# Side-chain requirements of a minibinder against a Yersinia tail fiber assembly protein

The starting design was a 66-residue minibinder whose two helices lay against a largely helical surface of a tail fiber assembly protein from Yersinia.

Target sequence: MNDIWTGTAWEIDQQALKARHIATASQQKTALINQVSDHINILHDAIAIDNQQTDIQQLAALKQYRVALMRIDPDTAPEIDWPALPQ

Starting design: SLERALREFERELPRIIEDNARLFEEYGGGGNAEIVLFLAFLDIENLILSFLDKNIEEIEAELAAQ

Predicted starting complex, target first:
């Protein structure tokens, strides 16, 4: 009997688990980027109407957060260090 | 396609530059110059990362089809 299916089955199971983690992380990354992009657009419009210095600082913080999200590699799931949403 | 992705990049980069130039002209004086320039770099970095993400996948797909 030259069947080594036990090792193959374990590898397929681990690949499926990893793929689920990657898909979940990819969906979360997309959702967070969309949410912060909407917030950035709202703040950008507010600055164009009546700008305050604190609004410019907040815009920079949100854009830094979005860049950090863009740098997330979902292939490293589930070991992902998600950036914190700025206040 | 790569051609579509390049046209999108060629459209978006000048728009980012123009938007940030207006912000710089309006708010870049009085100690704000550094943060407004930083905003421009953040927008450019985001565009580059988005472009790479889109184009790497499309390039790999086209190469696999050839």

Helix 2 supplied most of the interface. Binder residues Ile35, Phe38, Leu39 and Leu42 covered the target from Ile56 to Gln64, while Asp43 paired with target Lys63 and Arg66, and Glu45 with target Arg71. From helix 1, Tyr27 reached target Ile47, Asn51 and Ile56.

All structures and outcomes described here were computed, not measured. Each variant was made from, and compared with, the best design so far, termed the template.

## Helix 2 and the central interface

The Glu57→Ala variant looked like neither a better nor a worse binder in the predictions. Neither side chain made lasting contact with the target, which probably explains the indifference, and Glu57 was retained.

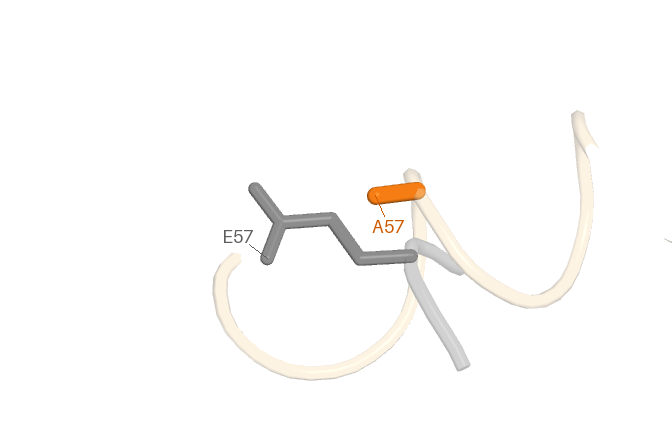
Glu57→Ala, with the old side chain gray and the new one orange; target residues, blue in close-ups, are too distant to appear here. In every panel, a dashed line is a polar contact in that particular model; the description keeps to bonds found in a majority of the models.

For Leu42→Thr, the computed verdict was a severely impaired binder. Leucine had rested against target Ala60, Lys63 and Gln64, whereas the variant could not be placed reliably. Threonine is shorter, more polar and less suited to a helix, and any of these properties could have contributed.

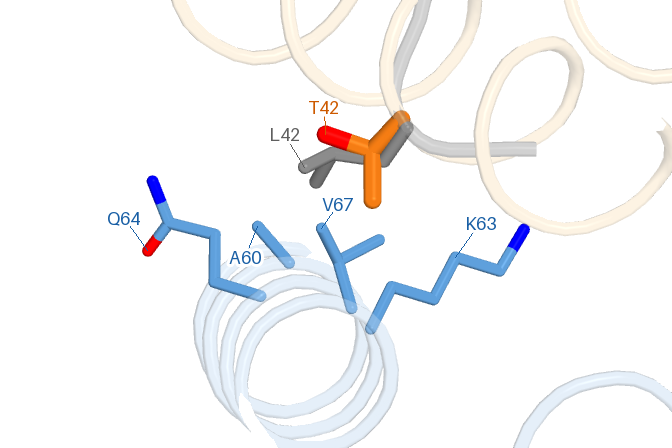
Leu42→Thr beside target Ala60, Lys63, Gln64 and Val67.

After Glu45→Ser, the predicted affinity was lower. Glutamate had lain against target Val67 and formed a salt bridge with Arg71. No dependable pose emerged, but a short, neutral serine presumably could not replace those interactions.

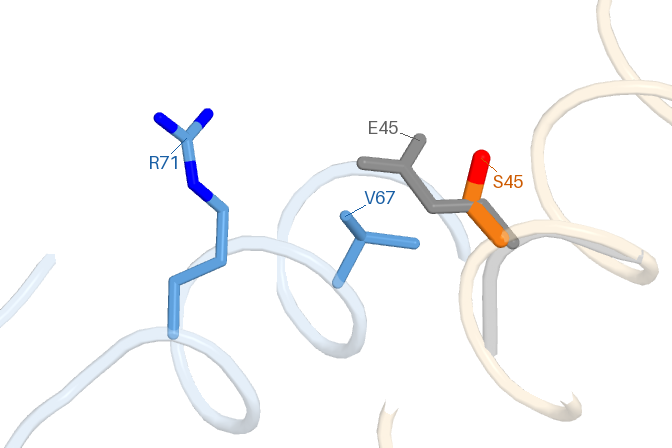
Glu45→Ser beside target Val67 and Arg71.

In simulations of the complex, the Glu45→His variant was predicted to bind far less favorably than the template, again with an uncertain pose. Since a larger polar residue also failed to replace glutamate, the negative charge facing target Arg71 seemed important.

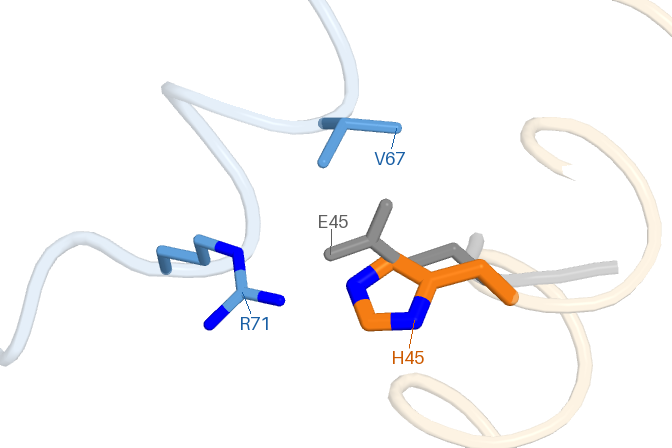
Glu45→His, laid onto the template's pose, with target Val67 and Arg71.

The Leu39→Ile variant looked like a better binder in the models and became the template. Isoleucine preserved the contacts with target Leu59 and Ala60 and also reached Lys63. Branching closer to the backbone may have fitted the same hydrophobic volume more snugly against this surface.

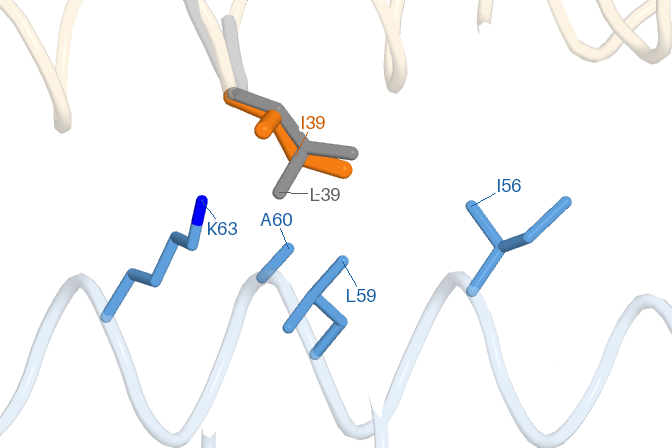
Leu39→Ile among target Ile56, Leu59, Ala60 and Lys63.

## The Asn51 loop and the basic patch of the target

For Tyr27→His/Asn46→Asp, the predicted verdict was an improved binder, and both substitutions were carried forward. Histidine kept tyrosine's packing against target Ile47, Asn51 and Ile56, exchanging a hydrogen bond to the Ile47 backbone for one to Asn51. On helix 2, Asn46 had simply rested against target Arg66, whereas aspartate formed a salt bridge with it and touched Met70. Either change could have supplied the gain.

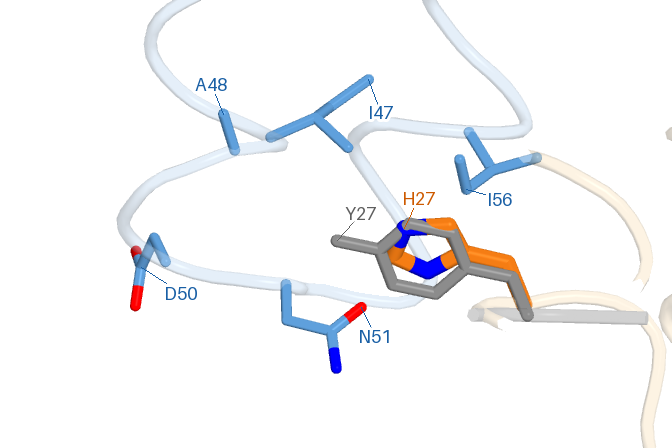
Tyr27→His near target Ile47, Asn51 and Ile56.

After Asp43→Leu/Ser50→Thr, the expected affinity was much lower. In the template, Asp43 formed a salt bridge with target Lys63, while Ser50 only grazed target Met70. Loss of the charge pair was the likelier cause, although the variant had no reliable pose and the two effects were not separated.

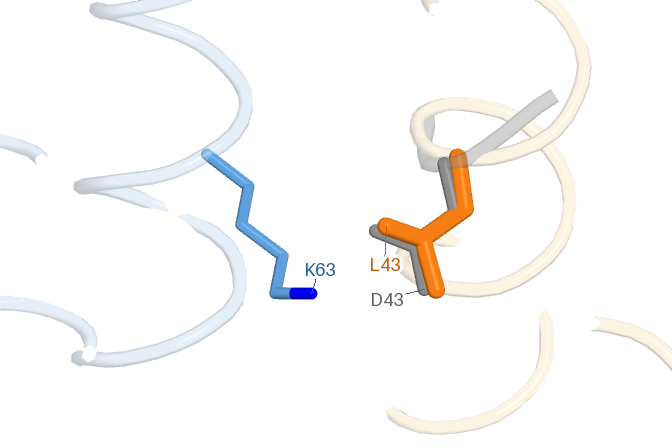
Asp43→Leu, superimposed on the template's pose, with target Lys63.

In simulations, the Asp43→Ser variant was predicted to bind far less favorably. Serine still hydrogen-bonded to target Lys63, but the salt bridge and packing were gone. A neutral hydrogen bond was apparently a poor substitute for a carboxylate facing this lysine.

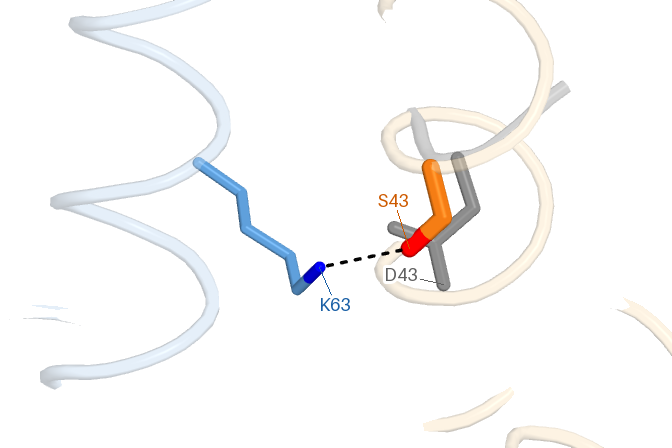
Asp43→Ser opposite target Lys63.

The Asp43→Leu/Leu49→Phe variant looked like a much worse binder in the predictions, and its placement was uncertain. It removed the acidic partner of target Lys63 and enlarged the residue lying against target Met70. The former might have sufficed for the loss, so phenylalanine could not be judged independently.

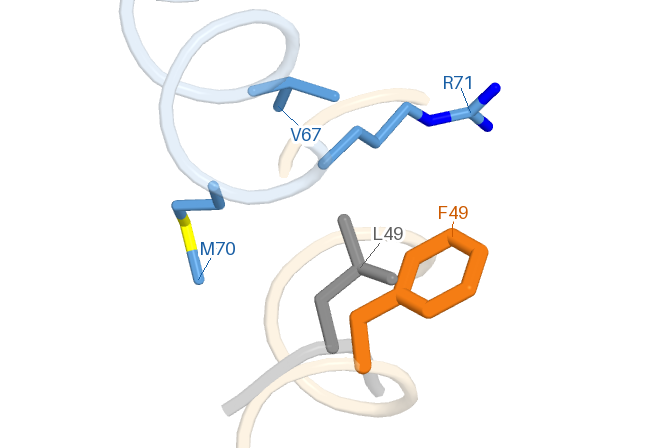
Leu49→Phe, laid onto the template's pose, with target Val67, Met70 and Arg71.

For Leu42→Trp, the modelled verdict was a greatly impaired binder. Tryptophan retained leucine's contacts with target Lys63, Gln64 and Val67 but lost Ala60, and binder Phe38 parted from target Gln64. Together with the threonine result, this suggested a site suited to a medium-sized aliphatic side chain.

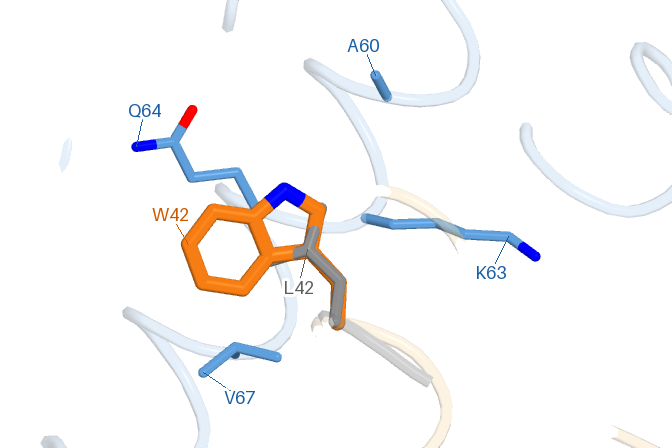
Leu42→Trp against target Ala60, Lys63, Gln64 and Val67.

After Ser50→Leu, the predicted affinity was lower. Leucine settled against target Met70, which serine had only brushed, and binder Leu49 gained contact with target Arg71. These added contacts did not explain the decline, and they showed that more packing need not mean a better prediction.

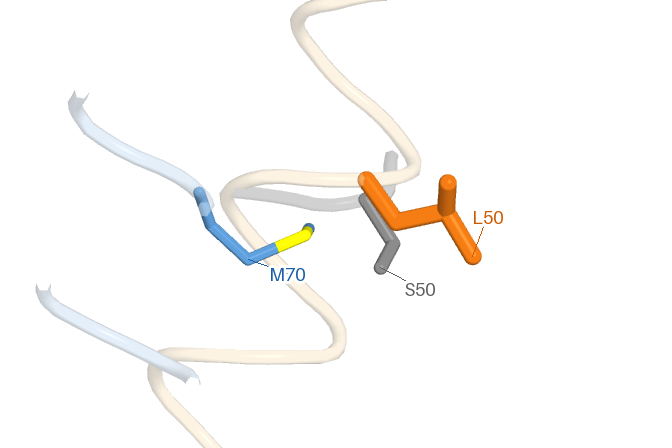
Ser50→Leu beside target Met70.

In the simulated complex, the Asp43→Tyr variant was predicted to bind far less favorably and found no dependable pose. Tyrosine removed the charge that had paired with target Lys63, and its ring may also have been difficult to accommodate.

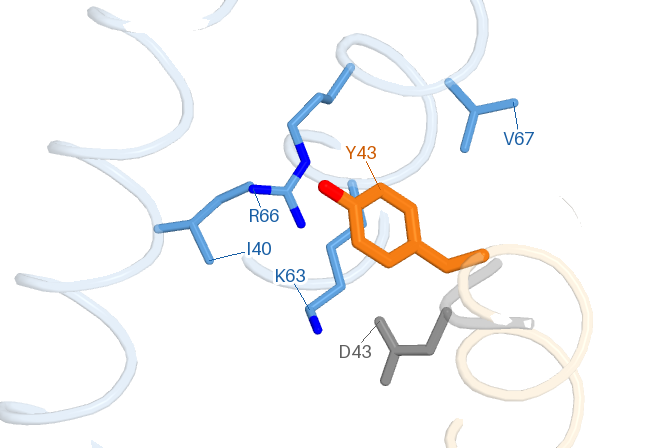
Asp43→Tyr, superimposed on the template's pose, with target Ile40, Lys63, Arg66 and Val67.

The His27→Phe variant looked like a worse binder in the models. Phenylalanine still lay against target Ile47, Asn51 and Ile56 but could not make histidine's hydrogen bond to Asn51. This site beside the loop therefore appeared to prefer a ring with a polar group.

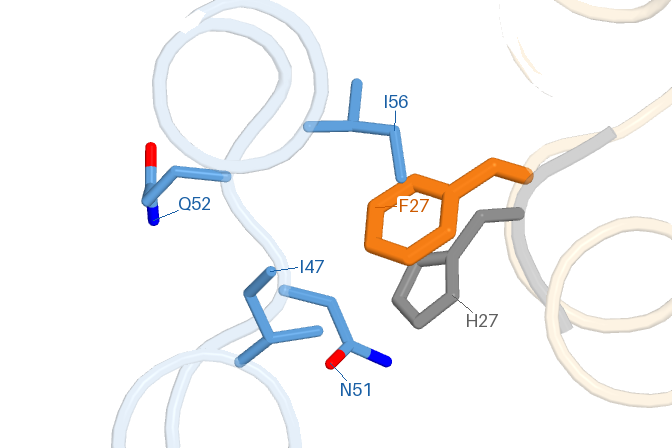
His27→Phe near target Ile47, Asn51, Gln52 and Ile56.

For Asp43→Gln, the computed verdict was a severely impaired binder, without a trustworthy pose. Glutamine can form hydrogen bonds but cannot make a salt bridge to target Lys63. Every replacement tried for Asp43 was neutral, and their shared failure pointed to charge more than size. Aspartate remained in the template.

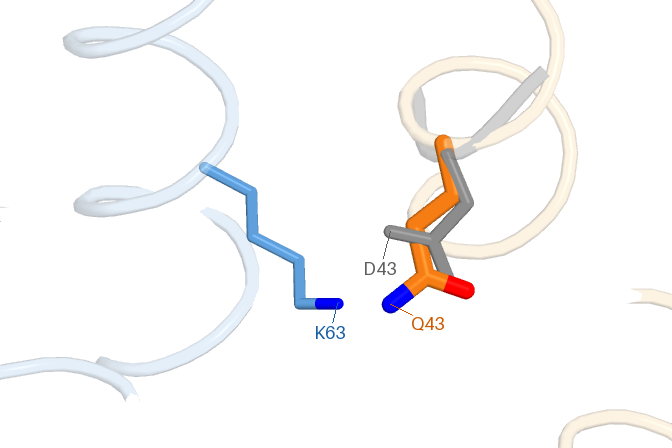
Asp43→Gln, laid onto the template's pose, with target Lys63.

## Helix 1 and the start of helix 2

After Glu25→Arg, the predicted affinity was about the same, and the substitution was not kept. Neither residue at this helix 1 position engaged the target steadily, which probably made the charge reversal tolerable.

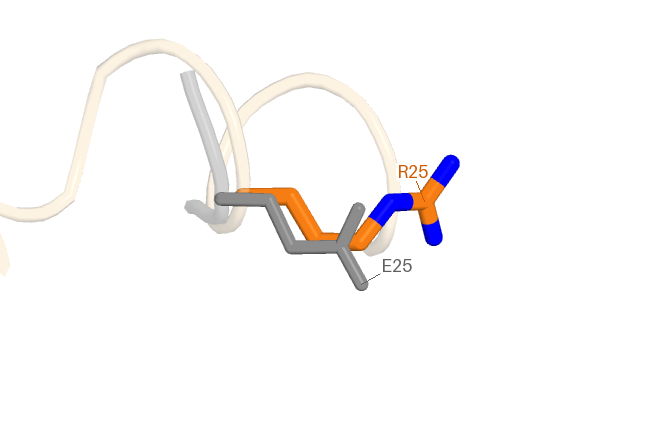
Glu25→Arg, with no target residue near enough to be drawn.

In simulations, the Leu23→Phe variant was predicted to bind more favorably, and it became the template. Leucine had scarcely reached target Ile56, whereas phenylalanine lay against target Ile47 and Leu59. Elsewhere, binder Leu49 gained contact with target Arg71. The larger ring plausibly bridged the gap between helix 1 and a hydrophobic patch beyond leucine's reach.

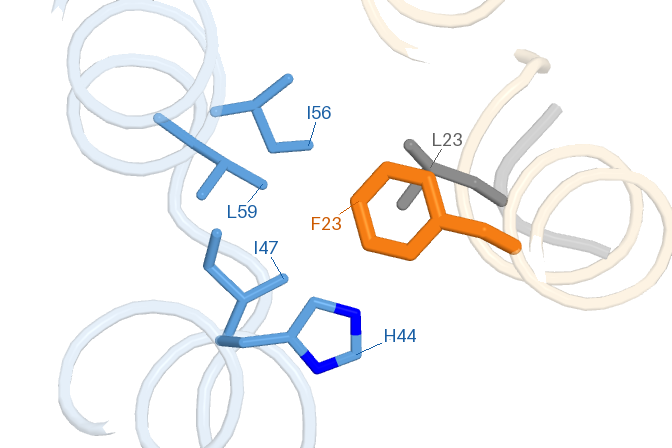
Leu23→Phe among target His44, Ile47, Ile56 and Leu59.

The Asn32→Ser variant looked about as good a binder as the template in the predictions. Both residues hydrogen-bonded to target Gln53 from the start of helix 2, suggesting that either small polar side chain would serve. Asn32 was retained.

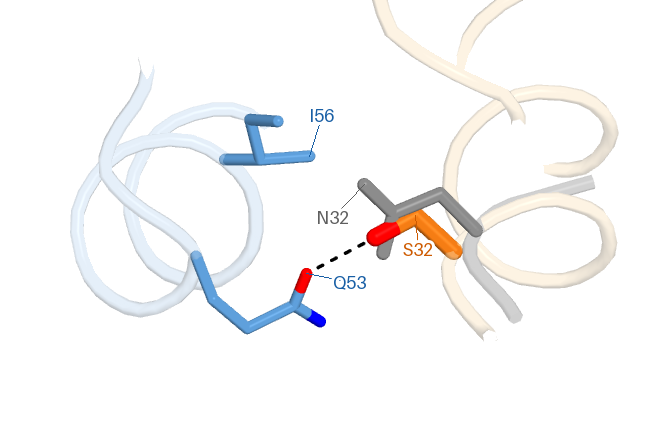
Asn32→Ser beside target Gln53 and Ile56.

For Phe38→Lys, the predicted verdict was a roughly equivalent binder, and the template was unchanged. Phenylalanine's packing against target Gln64 gave way to a hydrogen bond with the same residue, so one interaction may have compensated for the other.

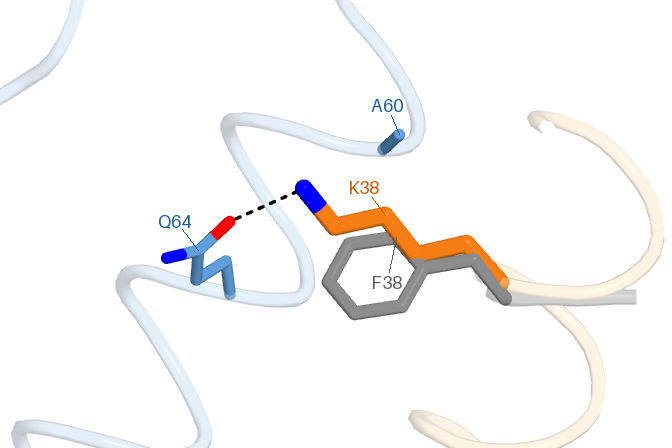
Phe38→Lys beside target Ala60 and Gln64.

After Phe23→Gln, the computed affinity was much lower. Glutamine lost the packing against target Ile47 and Leu59 and made no lasting contact of its own. Binder His27, Ile39 and Leu49 also lost their respective contacts with target Ile47, Lys63 and Arg71. These wider changes suggested that the nonpolar ring helped to seat both helices.

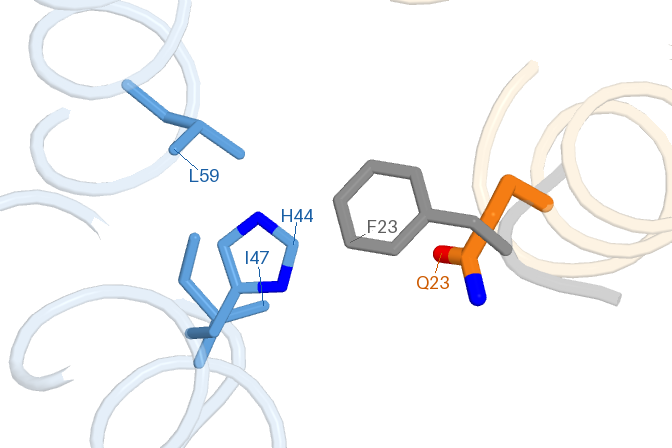
Phe23→Gln near target His44, Ile47 and Leu59.

## The interface as a whole

The best design combined Leu23→Phe/Tyr27→His/Leu39→Ile/Asn46→Asp and was predicted to bind far better than the starting design. Its interface was modelled with confidence and also included a salt bridge between binder Asp53 and target Lys29.

Best design: SLERALREFERELPRIIEDNARFFEEHGGGGNAEIVLFIAFLDIEDLILSFLDKNIEEIEAELAAQ

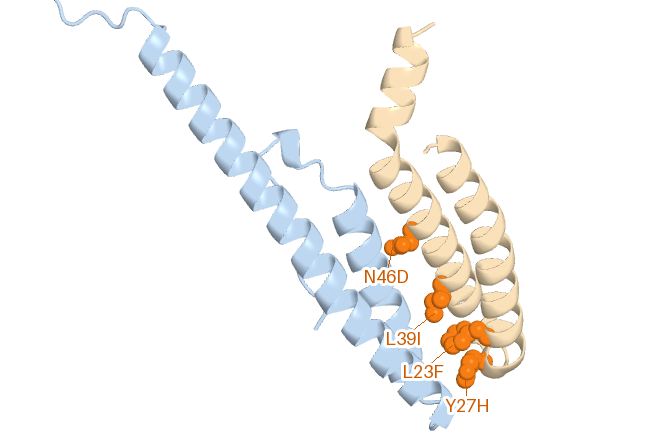
The whole final complex, with the target pale blue, the binder pale orange and the side chains that differ from the start as orange spheres.

The predictions favored a binder with closely fitted hydrophobic residues alongside a group of acidic ones. The hydrophobic part called for an aromatic ring at position 23 against target Ile47 and Leu59, isoleucine at 39 against target Leu59, Ala60 and Lys63, and leucine at 42 between target Ala60 and Val67. Among the acids, the evidence was strongest for Asp43 facing target Lys63 and Glu45 facing target Arg71. Asp46, facing target Arg66, was favored only in combination with His27, whose ring both packed and hydrogen-bonded at target Asn51.

Binder positions 25, 32, 38 and 57 tolerated the substitutions tried. The predictions argued against removing the charge at 43 or 45, placing a small polar or bulky aromatic residue at 42, making 23 polar, giving up the hydrogen bond at 27, or introducing leucine at 50.